The target is small ribosomal subunit protein bS6, from Bacteria candidate phyla.

Target sequence: MGVNQRRNPMSQYEIAVLYHPDLEVDLTKAEEKVTKLFTSNGGKVVATDNWGKRKLAYTIKKQDHAVYVFYTVELPGEALQKIESTLNITDEVIRYLITKPDLKAIAKAEAAKAEKAKKAAERGDRDDEDDNDSDEA

Starting minibinder sequence: GILTRLYMNVYFDLGDIYDEHIPIPIEIERRGKIFNLEIYLPERILEEFRRELPAFLNLLAAKLERKFGEKITVSNLRYEIYAYKEPQ

Predicted complex (target, then binder):
């Protein structure tokens, strides 16, 4: 049983990684680098789905193809920022997309709600920020 | 046809326009072979997102193809971007 840190719940993410197409013949080291990035940040790789080299609908970084690998990983939410930062500077990775599939129209709705409230206020009717942070015991 | 809705937060690198990693909420409504995307993002990243849109659409189509087990390409995607203002 861990300490009472709320910021440690694990969530499941799907991470699509596009590797440089030249790595099709020798992807092992690149995949090890990426999966170690996940596990070294407290993650657990639940599934790996290598789709091989595929043609891109649009050129990315001057490439017409990429090696597509999909990872399903369980990660603590705070690990995500470091994983993204590292993927951004990983030469073998030409792009990635991280998704959390169960969610939240809530984040969308909150953004739209804020814009709608701003327009409704127009000027001068601006009152409470929400101090309604959830209070979990 | 059958109407299917999906909601997800997407984390997609847009360079260094914003120092924080912002989830991008997306609502996806499938009607037949067409996936209609509603993409919500702060106005300040809109121009960079537009420059990266081809890469975004490639990756999203692949994820949808994996999820549904059907051939899905960028040509099956329609999108609208809803940009909102954030206070600084």
């Amino acid at each position: 049983m861990g300490v009472n840190q709320r910021r440690n719940p694990m969530s499941q993410y799907e991470i699509a990684v596009l590797y440089h197409p030249d790595l099709e013949v020798d992807l092992t080291k690149a995949e090890e680098k990426v999966t170690k990035l996940f596990t070294s940040n407290g993650g657990k790789v639940v599934a790996t789905d290598n789709w091989g080299k595929r043609k891109l609908a649009y050129t990315i970084k001057k490439q017409d193809h990429a090696v597509y690998v999909f990872y399903t990983v369980e990660l603590p939410g705070e690990a995500l920022q470091k994983i993204e930062s590292t993927l951004n500077i990983t030469d073998e990775v030409i792009r990635y997309l991280i998704t959390k599939p169960d969610l939240k129209a809530i984040a969308k709705a909150e953004a739209a709600k804020a814009e709608k409230a701003k327009k409704a206020a127009e000027r001068g009717d601006r009152d409470d920020e929400d101090d309604n942070d959830s209070d979990e015991a | 046809g059958i109407l299917t809705r999906l909601y997800m937060n997407v984390y997609f690198d847009l360079g260094d326009i914003y120092d924080e990693h912002i989830p991008i909420p997306i609502e996806i409504e499938r009607r037949g072979k067409i996936f209609n995307l509603e993409i919500y993002l702060p106005e300040r990243i809109l121009e960079e997102f537009r420059r990266e849109l081809p890469a975004f659409l490639n990756l999203l189509a692949a994820k949808l193809e994996r999820k549904f087990g059907e051939k899905i390409t960028v040509s099956n995607l329609r999108y609208e971007i809803y940009a909102y203002k954030e206070p600084q």

Every structure and outcome here is a model's prediction, not an experimental result.

Is my colleague right that the binder's H21K mutant should bind more poorly than the baseline, which for now is the starting design?

Prediction: Yes, it binds more poorly. In a binder loop, H21 rests against target Q81 and E84 and hydrogen-bonds to E84. Lysine hardly reaches E84, and binder D13 loses its hydrogen bond to target N88. A complementary charge apparently cannot replace the ring's fit. H21 stays.

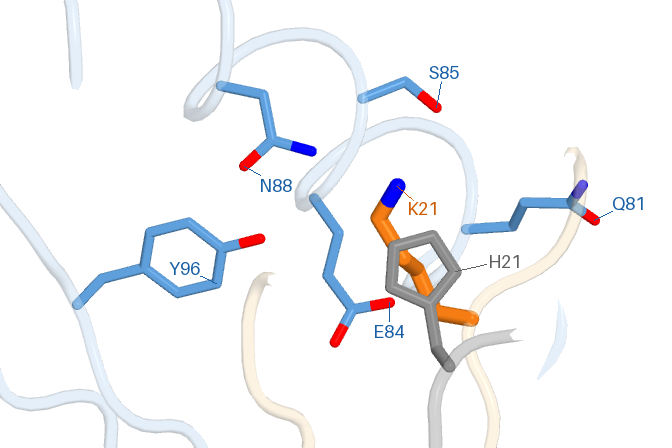
H21K beside target Q81, E84 and N88, with the old side chain gray, the new one orange and target residues blue. The close-ups each come from a single predicted structure, whose polar contacts are dashed; only those that persist from model to model count as bonds in the text.

What does P25Q do to binding?

Prediction: Improvement. P25, on the binder's second strand, lies against target K108. Glutamine instead hydrogen-bonds to target D102, and binder Y7 gains a backbone hydrogen bond to D102 too. Supplying a donor, which proline lacks, may help secure this region. P25Q joins the baseline.

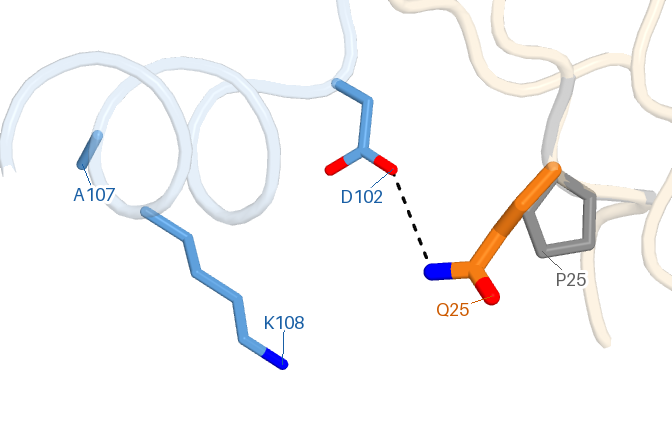
P25Q with target D102, A107 and K108.

Is the combination of V10Y, E52K, F56V and R66S favourable or unfavourable?

Prediction: Strongly unfavourable. In the baseline, binder V10 and F56 contact target L97, E52 pairs with target R95, and R66 forms salt bridges with target E14 and D49 while lying against W51 and F70. The mutant cannot be placed reliably on the target, so its contacts are unknown and no single substitution can be blamed. None is kept.

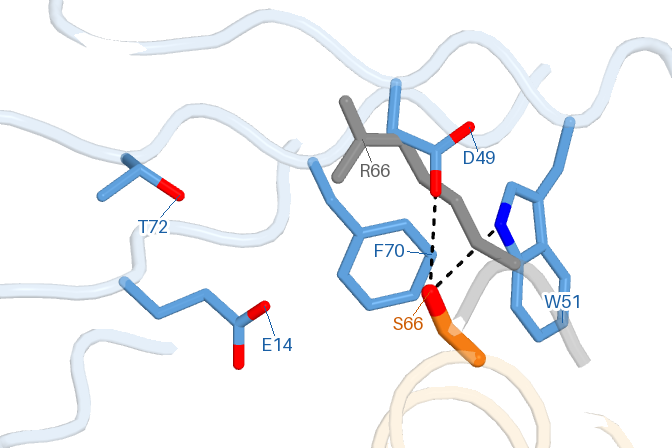
R66S with target E14, D49, W51 and F70.

Which label fits E65L: beneficial, detrimental or neutral?

Prediction: Detrimental. On the binder helix, E65 touches target W51 and forms a salt bridge with R54. Leucine keeps the tryptophan contact but cannot pair with the arginine, suggesting that the charge matters here. E65 stays.

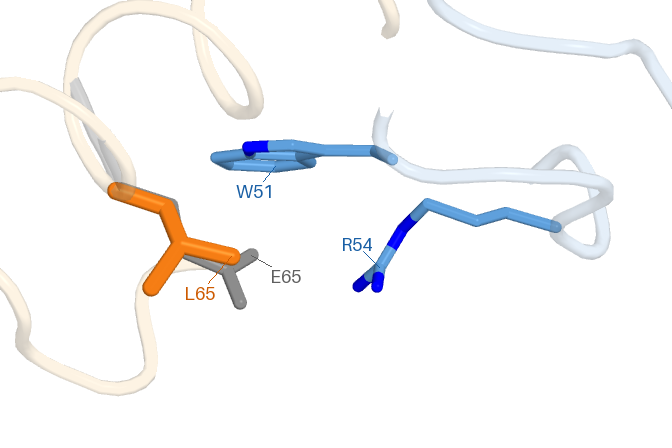
E65L beside target W51 and R54.

My colleague expects F56V to weaken binding. Do you agree?

Prediction: Yes, binding weakens. F56 reaches from the binder helix to target L97, which the shorter valine only grazes. Binder L60 picks up contact with L97, apparently too little to replace the ring, while binder N58 loses contacts with target Y58 and I60. F56 is retained.

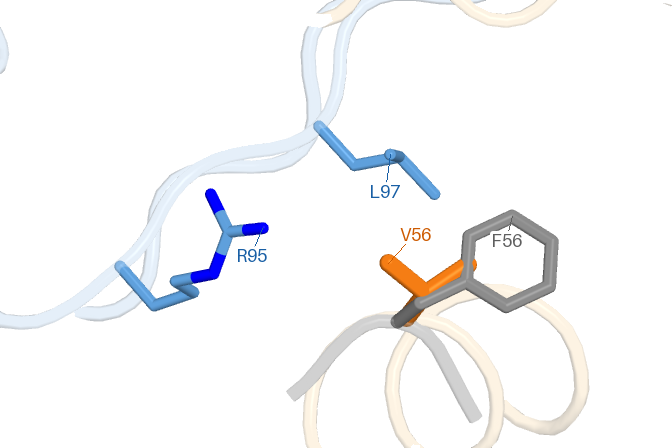
F56V with target R95 and L97.

What verdict describes the effect of D13M?

Prediction: Decline. Binder loop residue D13 hydrogen-bonds to target N88 but sits near the like-charged E84. Methionine removes that repulsion and contacts E84, including through a backbone hydrogen bond, yet gives up N88. Binder L59 also loses touch with target R95. These losses may outweigh the relief, and the baseline stands.

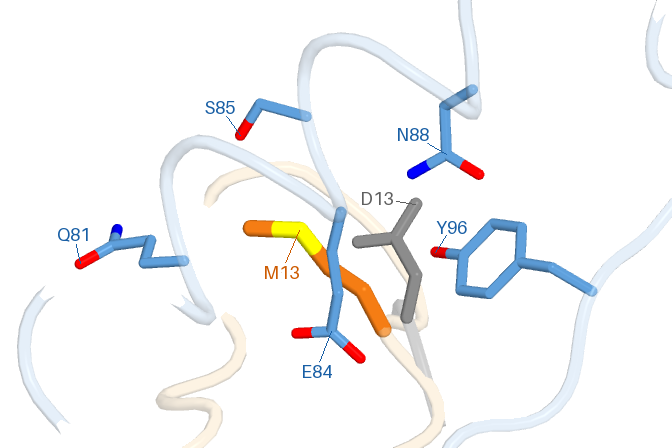
D13M among target E84, N88 and Y96.

Would L59E be favourable or unfavourable for binding?

Prediction: Highly unfavourable. From the binder helix, L59 nestles among target A16, L18, R95, Y96 and L97. With glutamate, no dependable bound arrangement emerges. Burying a charge in this largely nonpolar patch is probably too costly, even with R95 nearby. L59 stays.

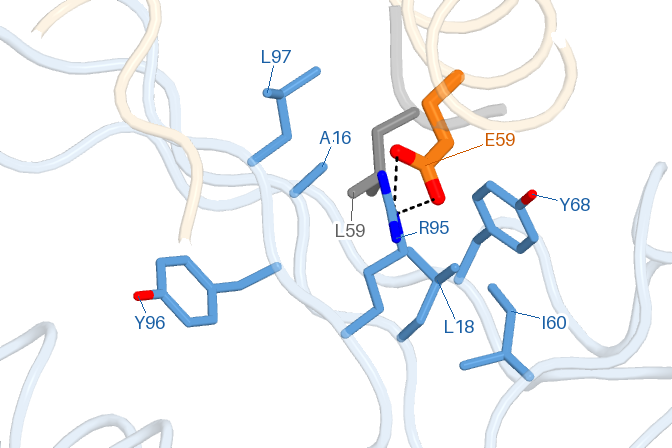
L59E with target A16, L18, R95, Y96 and L97.

Would you call A55L beneficial, detrimental or neutral?

Prediction: Detrimental. A55, on the binder helix, fits against target I60 and R95. Leucine adds target Y58, and binder D13 gains a salt bridge to R95, but binder N58 loses its contact with target L56 and its hydrogen bond to the Y58 backbone. The extra bulk may disturb the helix's seating. Alanine is kept.

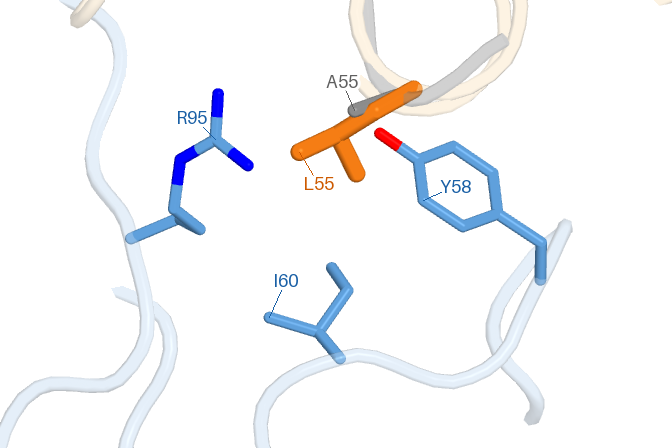
A55L near target Y58, I60 and R95, with the old binder overlaid on the new pose.

Should K63L bind more poorly than the baseline, as my colleague thinks?

Prediction: No, it binds more strongly. K63 on the binder helix forms a salt bridge with target E14 and a hydrogen bond with T99. Leucine trades these for contact with target A16, F70 and L97. Extending the hydrophobic patch around binder L59 seems worth more than polar bonds that must compete with water. K63L is carried forward.

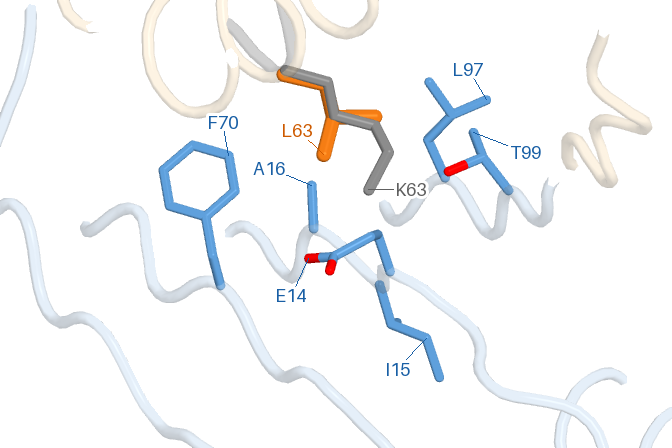
K63L with target E14, A16, F70, L97 and T99.

How would you sum up M8G?

Prediction: Decline, and a large one. M8, on the binder's first strand, leans on target T99. Glycine makes a backbone hydrogen bond with target K100, but neighbouring binder Y7 loses its hold on target D102, A105 and I106. Glycine's flexibility and missing side chain plausibly unsettle the strand. M8 stays.

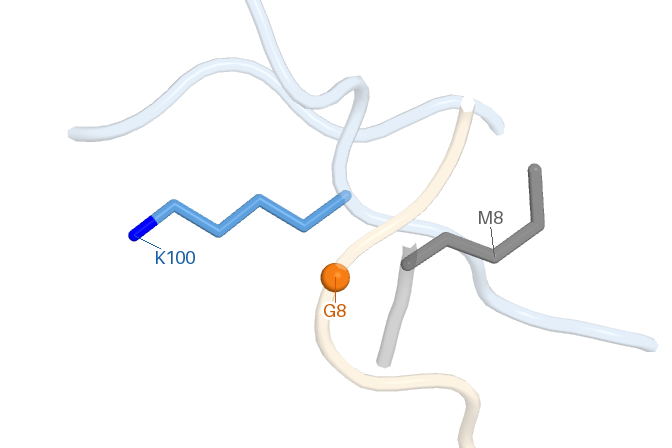
M8G beside target K100, with the old binder overlaid on the new pose.

Is I22L favourable or unfavourable?

Prediction: Favourable. Neither residue makes lasting contact with the target from this binder loop. Elsewhere, hydrogen bonds from binder D13 to target N88 and from Q25 to target D102 reappear, while binder Y11 leaves target E84. The effect may be indirect, as the local contacts do not explain it. I22L enters the baseline.

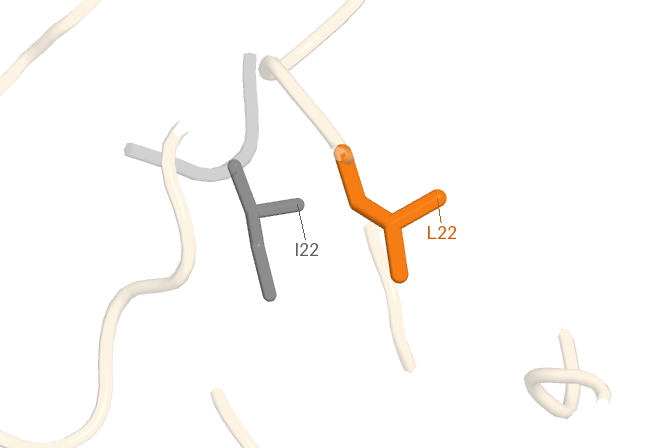
I22L, with no target residue near enough to draw.

Choose a label for F12E: is it beneficial, detrimental or neutral?

Prediction: Detrimental. F12, in the loop after the binder's first strand, lies against target R95 and L97. Glutamate leaves both and merely brushes target A105 as the binder shifts. Binder D19 finds target Y13 and K100, but Y7 loses target D102, A105 and I106. The ring appears to keep the binder in position, and it stays.

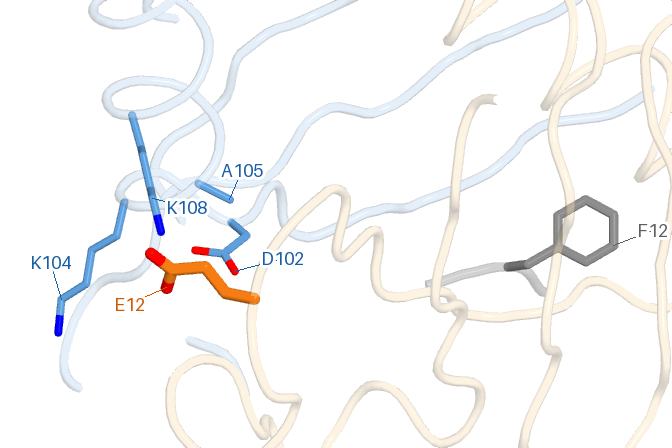
F12E near target D102, K104, A105 and K108, with the old binder overlaid on the new pose.

My colleague predicts poorer binding for E20D. What is your opinion?

Prediction: Your colleague is right. Binder loop residue E20 rests on target Q81, whereas aspartate only skims L80. The charge is unchanged, so shorter reach is the likely cause. E20 remains.

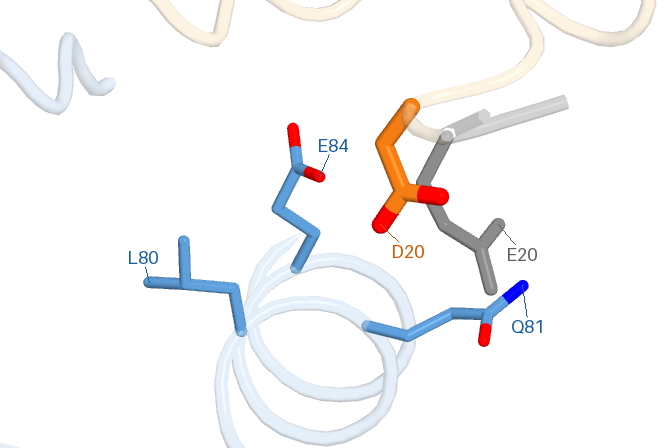
E20D with target L80, Q81 and E84.

What follows from making D13G, R66K, T73K and P87S together?

Prediction: Improvement. In the binder loop, G13 exchanges aspartate's contacts with target N88, R95 and Y96 for a backbone hydrogen bond to E84. Nearby, binder F12 gains a backbone hydrogen bond to target R95, and Y18 settles against target Q81. On the helix, K66 keeps target D49, W51 and F70 but loses E14. Loop positions 73 and 87 have no stable target contact before or after. Glycine may let its loop fit more closely, but no substitution can be credited alone. All four join the baseline.

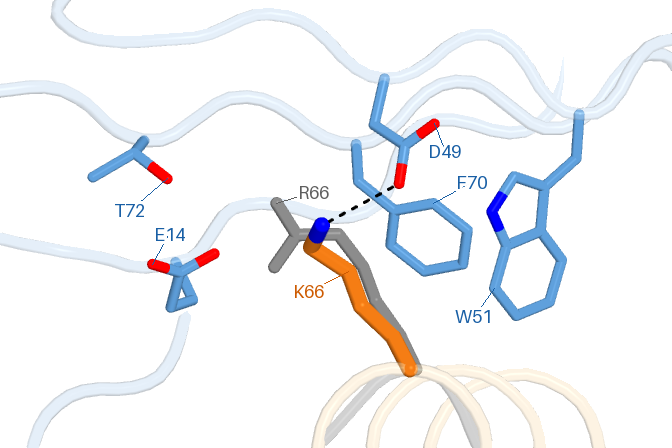
R66K with target E14, D49, W51 and F70.

Are V10L, L14A, L60R and L63M together favourable or unfavourable?

Prediction: Very unfavourable. The binder shifts, with strand residue 10 leaving target L97 to make backbone hydrogen bonds with K100 and D102, and binder Y7 losing target D102, A105 and I106. In the loop, A14 loses leucine's faint contact with target R95. On the helix, R60 grazes target L97 and T99, while M63 keeps leucine's partners and adds target E14 and T99. The strand seems to slip out of register, though the cause is not isolated. The baseline is unchanged.

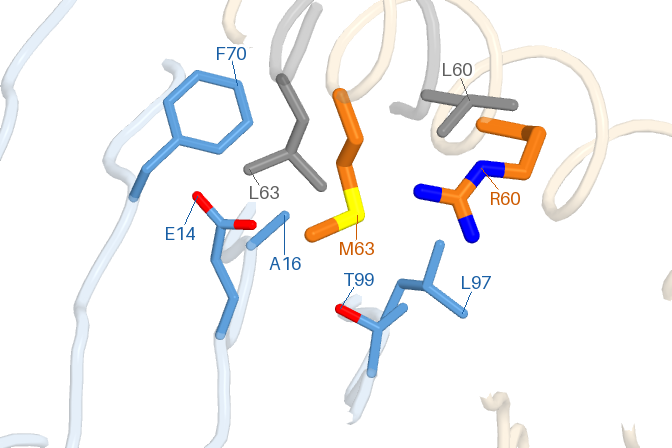
L63M and L60R with target E14, A16, F70, L97 and T99.

Does D16K count as beneficial, detrimental or neutral?

Prediction: Neutral. Neither side chain at this binder loop position engages the target consistently, which may be why reversing the charge matters so little. D16 is kept.

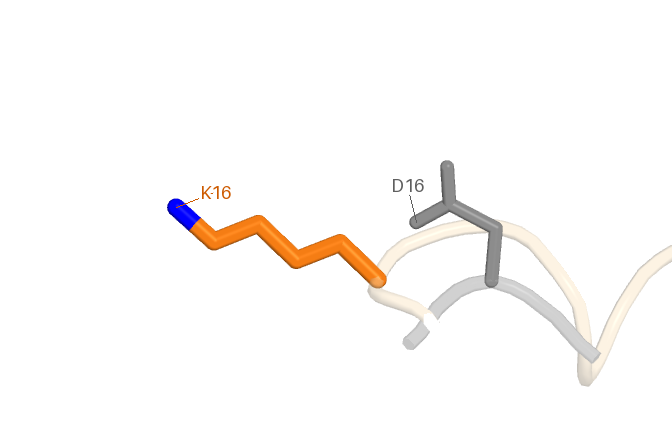
D16K, with no target residue close enough to show.

Is F56A expected to bind more poorly, as my colleague suspects?

Prediction: Yes, binding is poorer. Like valine at this helix position, alanine scarcely reaches target L97, and binder L60 again moves into contact with it. Binder A55 gains target R95, while N58 loses target A57. Both smaller replacements suggest that covering L97 takes a large side chain. F56 stays.

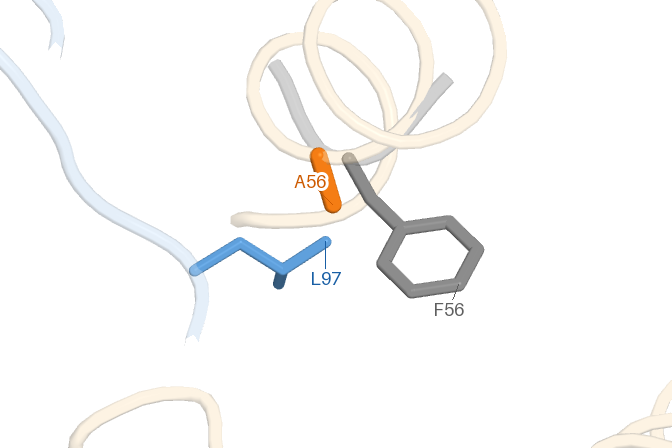
F56A beside target L97.

Which verdict captures the combined effect of Y7R, V10L, G13P and N58Q?

Prediction: Decline. On the binder strand, R7 keeps the backbone bond to target D102 but loses tyrosine's packing against A105, I106 and A109, and residue 10 moves from target L97 to T99. In the loop, P13 swaps target E84 for R95 and Y96. On the helix, Q58 preserves asparagine's contacts and adds packing against target Y58. The binder shifts, losing the F12 hydrogen bond to target R95 and the Y18 contact with target Q81. Disturbed strand and loop contacts may be responsible, but the substitutions cannot be judged separately. None is adopted.

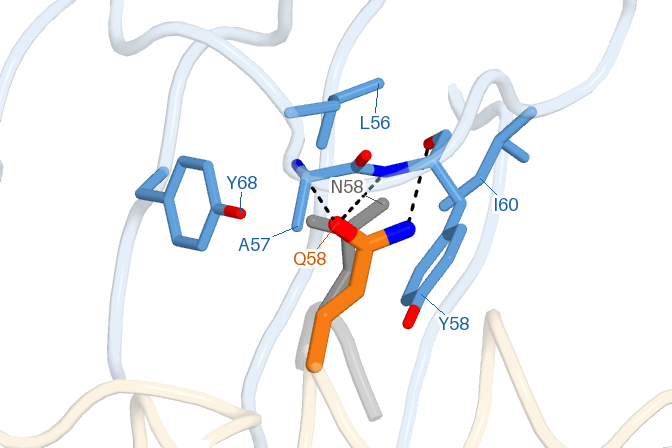
N58Q with target L56, A57 and Y58.

The best design carries D13G, I22L, P25Q, K63L, R66K, T73K and P87S. It is predicted to bind far better than the starting design, and its interface is modelled with confidence.

Final sequence: GILTRLYMNVYFGLGDIYDEHLPIQIEIERRGKIFNLEIYLPERILEEFRRELPAFLNLLAALLEKKFGEKIKVSNLRYEIYAYKESQ

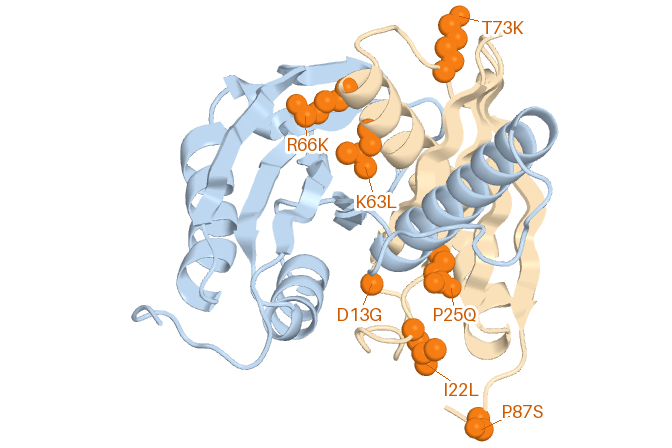
The final complex, with the target pale blue, the binder pale orange and side chains that differ from the start as orange spheres.

Against this target, the predictions favour a binder strand whose residues 7, 9 and 11 pair through the backbone with target D102, K100 and I98. Side chains support that pairing: aromatic Y7 against the target helix at A105, M8 on target T99, and aromatic F12 over target R95 and L97. Nearby, they favour glutamine at binder position 25 to hydrogen-bond with target D102, along with E20, H21 and, for less clear reasons, L22. Glycine at 13 is supported only as part of a combination.

On the binder helix, the predictions favour a hydrophobic centre, with a large ring at 56 and leucines at 59 and 63 covering target A16, L18, F70 and L97, and a small residue at 55. Polar groups suit the rim, where binder N58 bonds to the target backbone at A57 and Y58, and binder E52, E65 and K66 pair with target R95, R54 and D49, respectively.

The changes to avoid, by these predictions, are a negative charge at binder position 12 or 59, glycine at 8, a smaller side chain at 56, extra bulk at 55 and loss of the acid at 65. New contacts are a poor trade when they come with a shifted binder and Y7 pulled away from the target helix.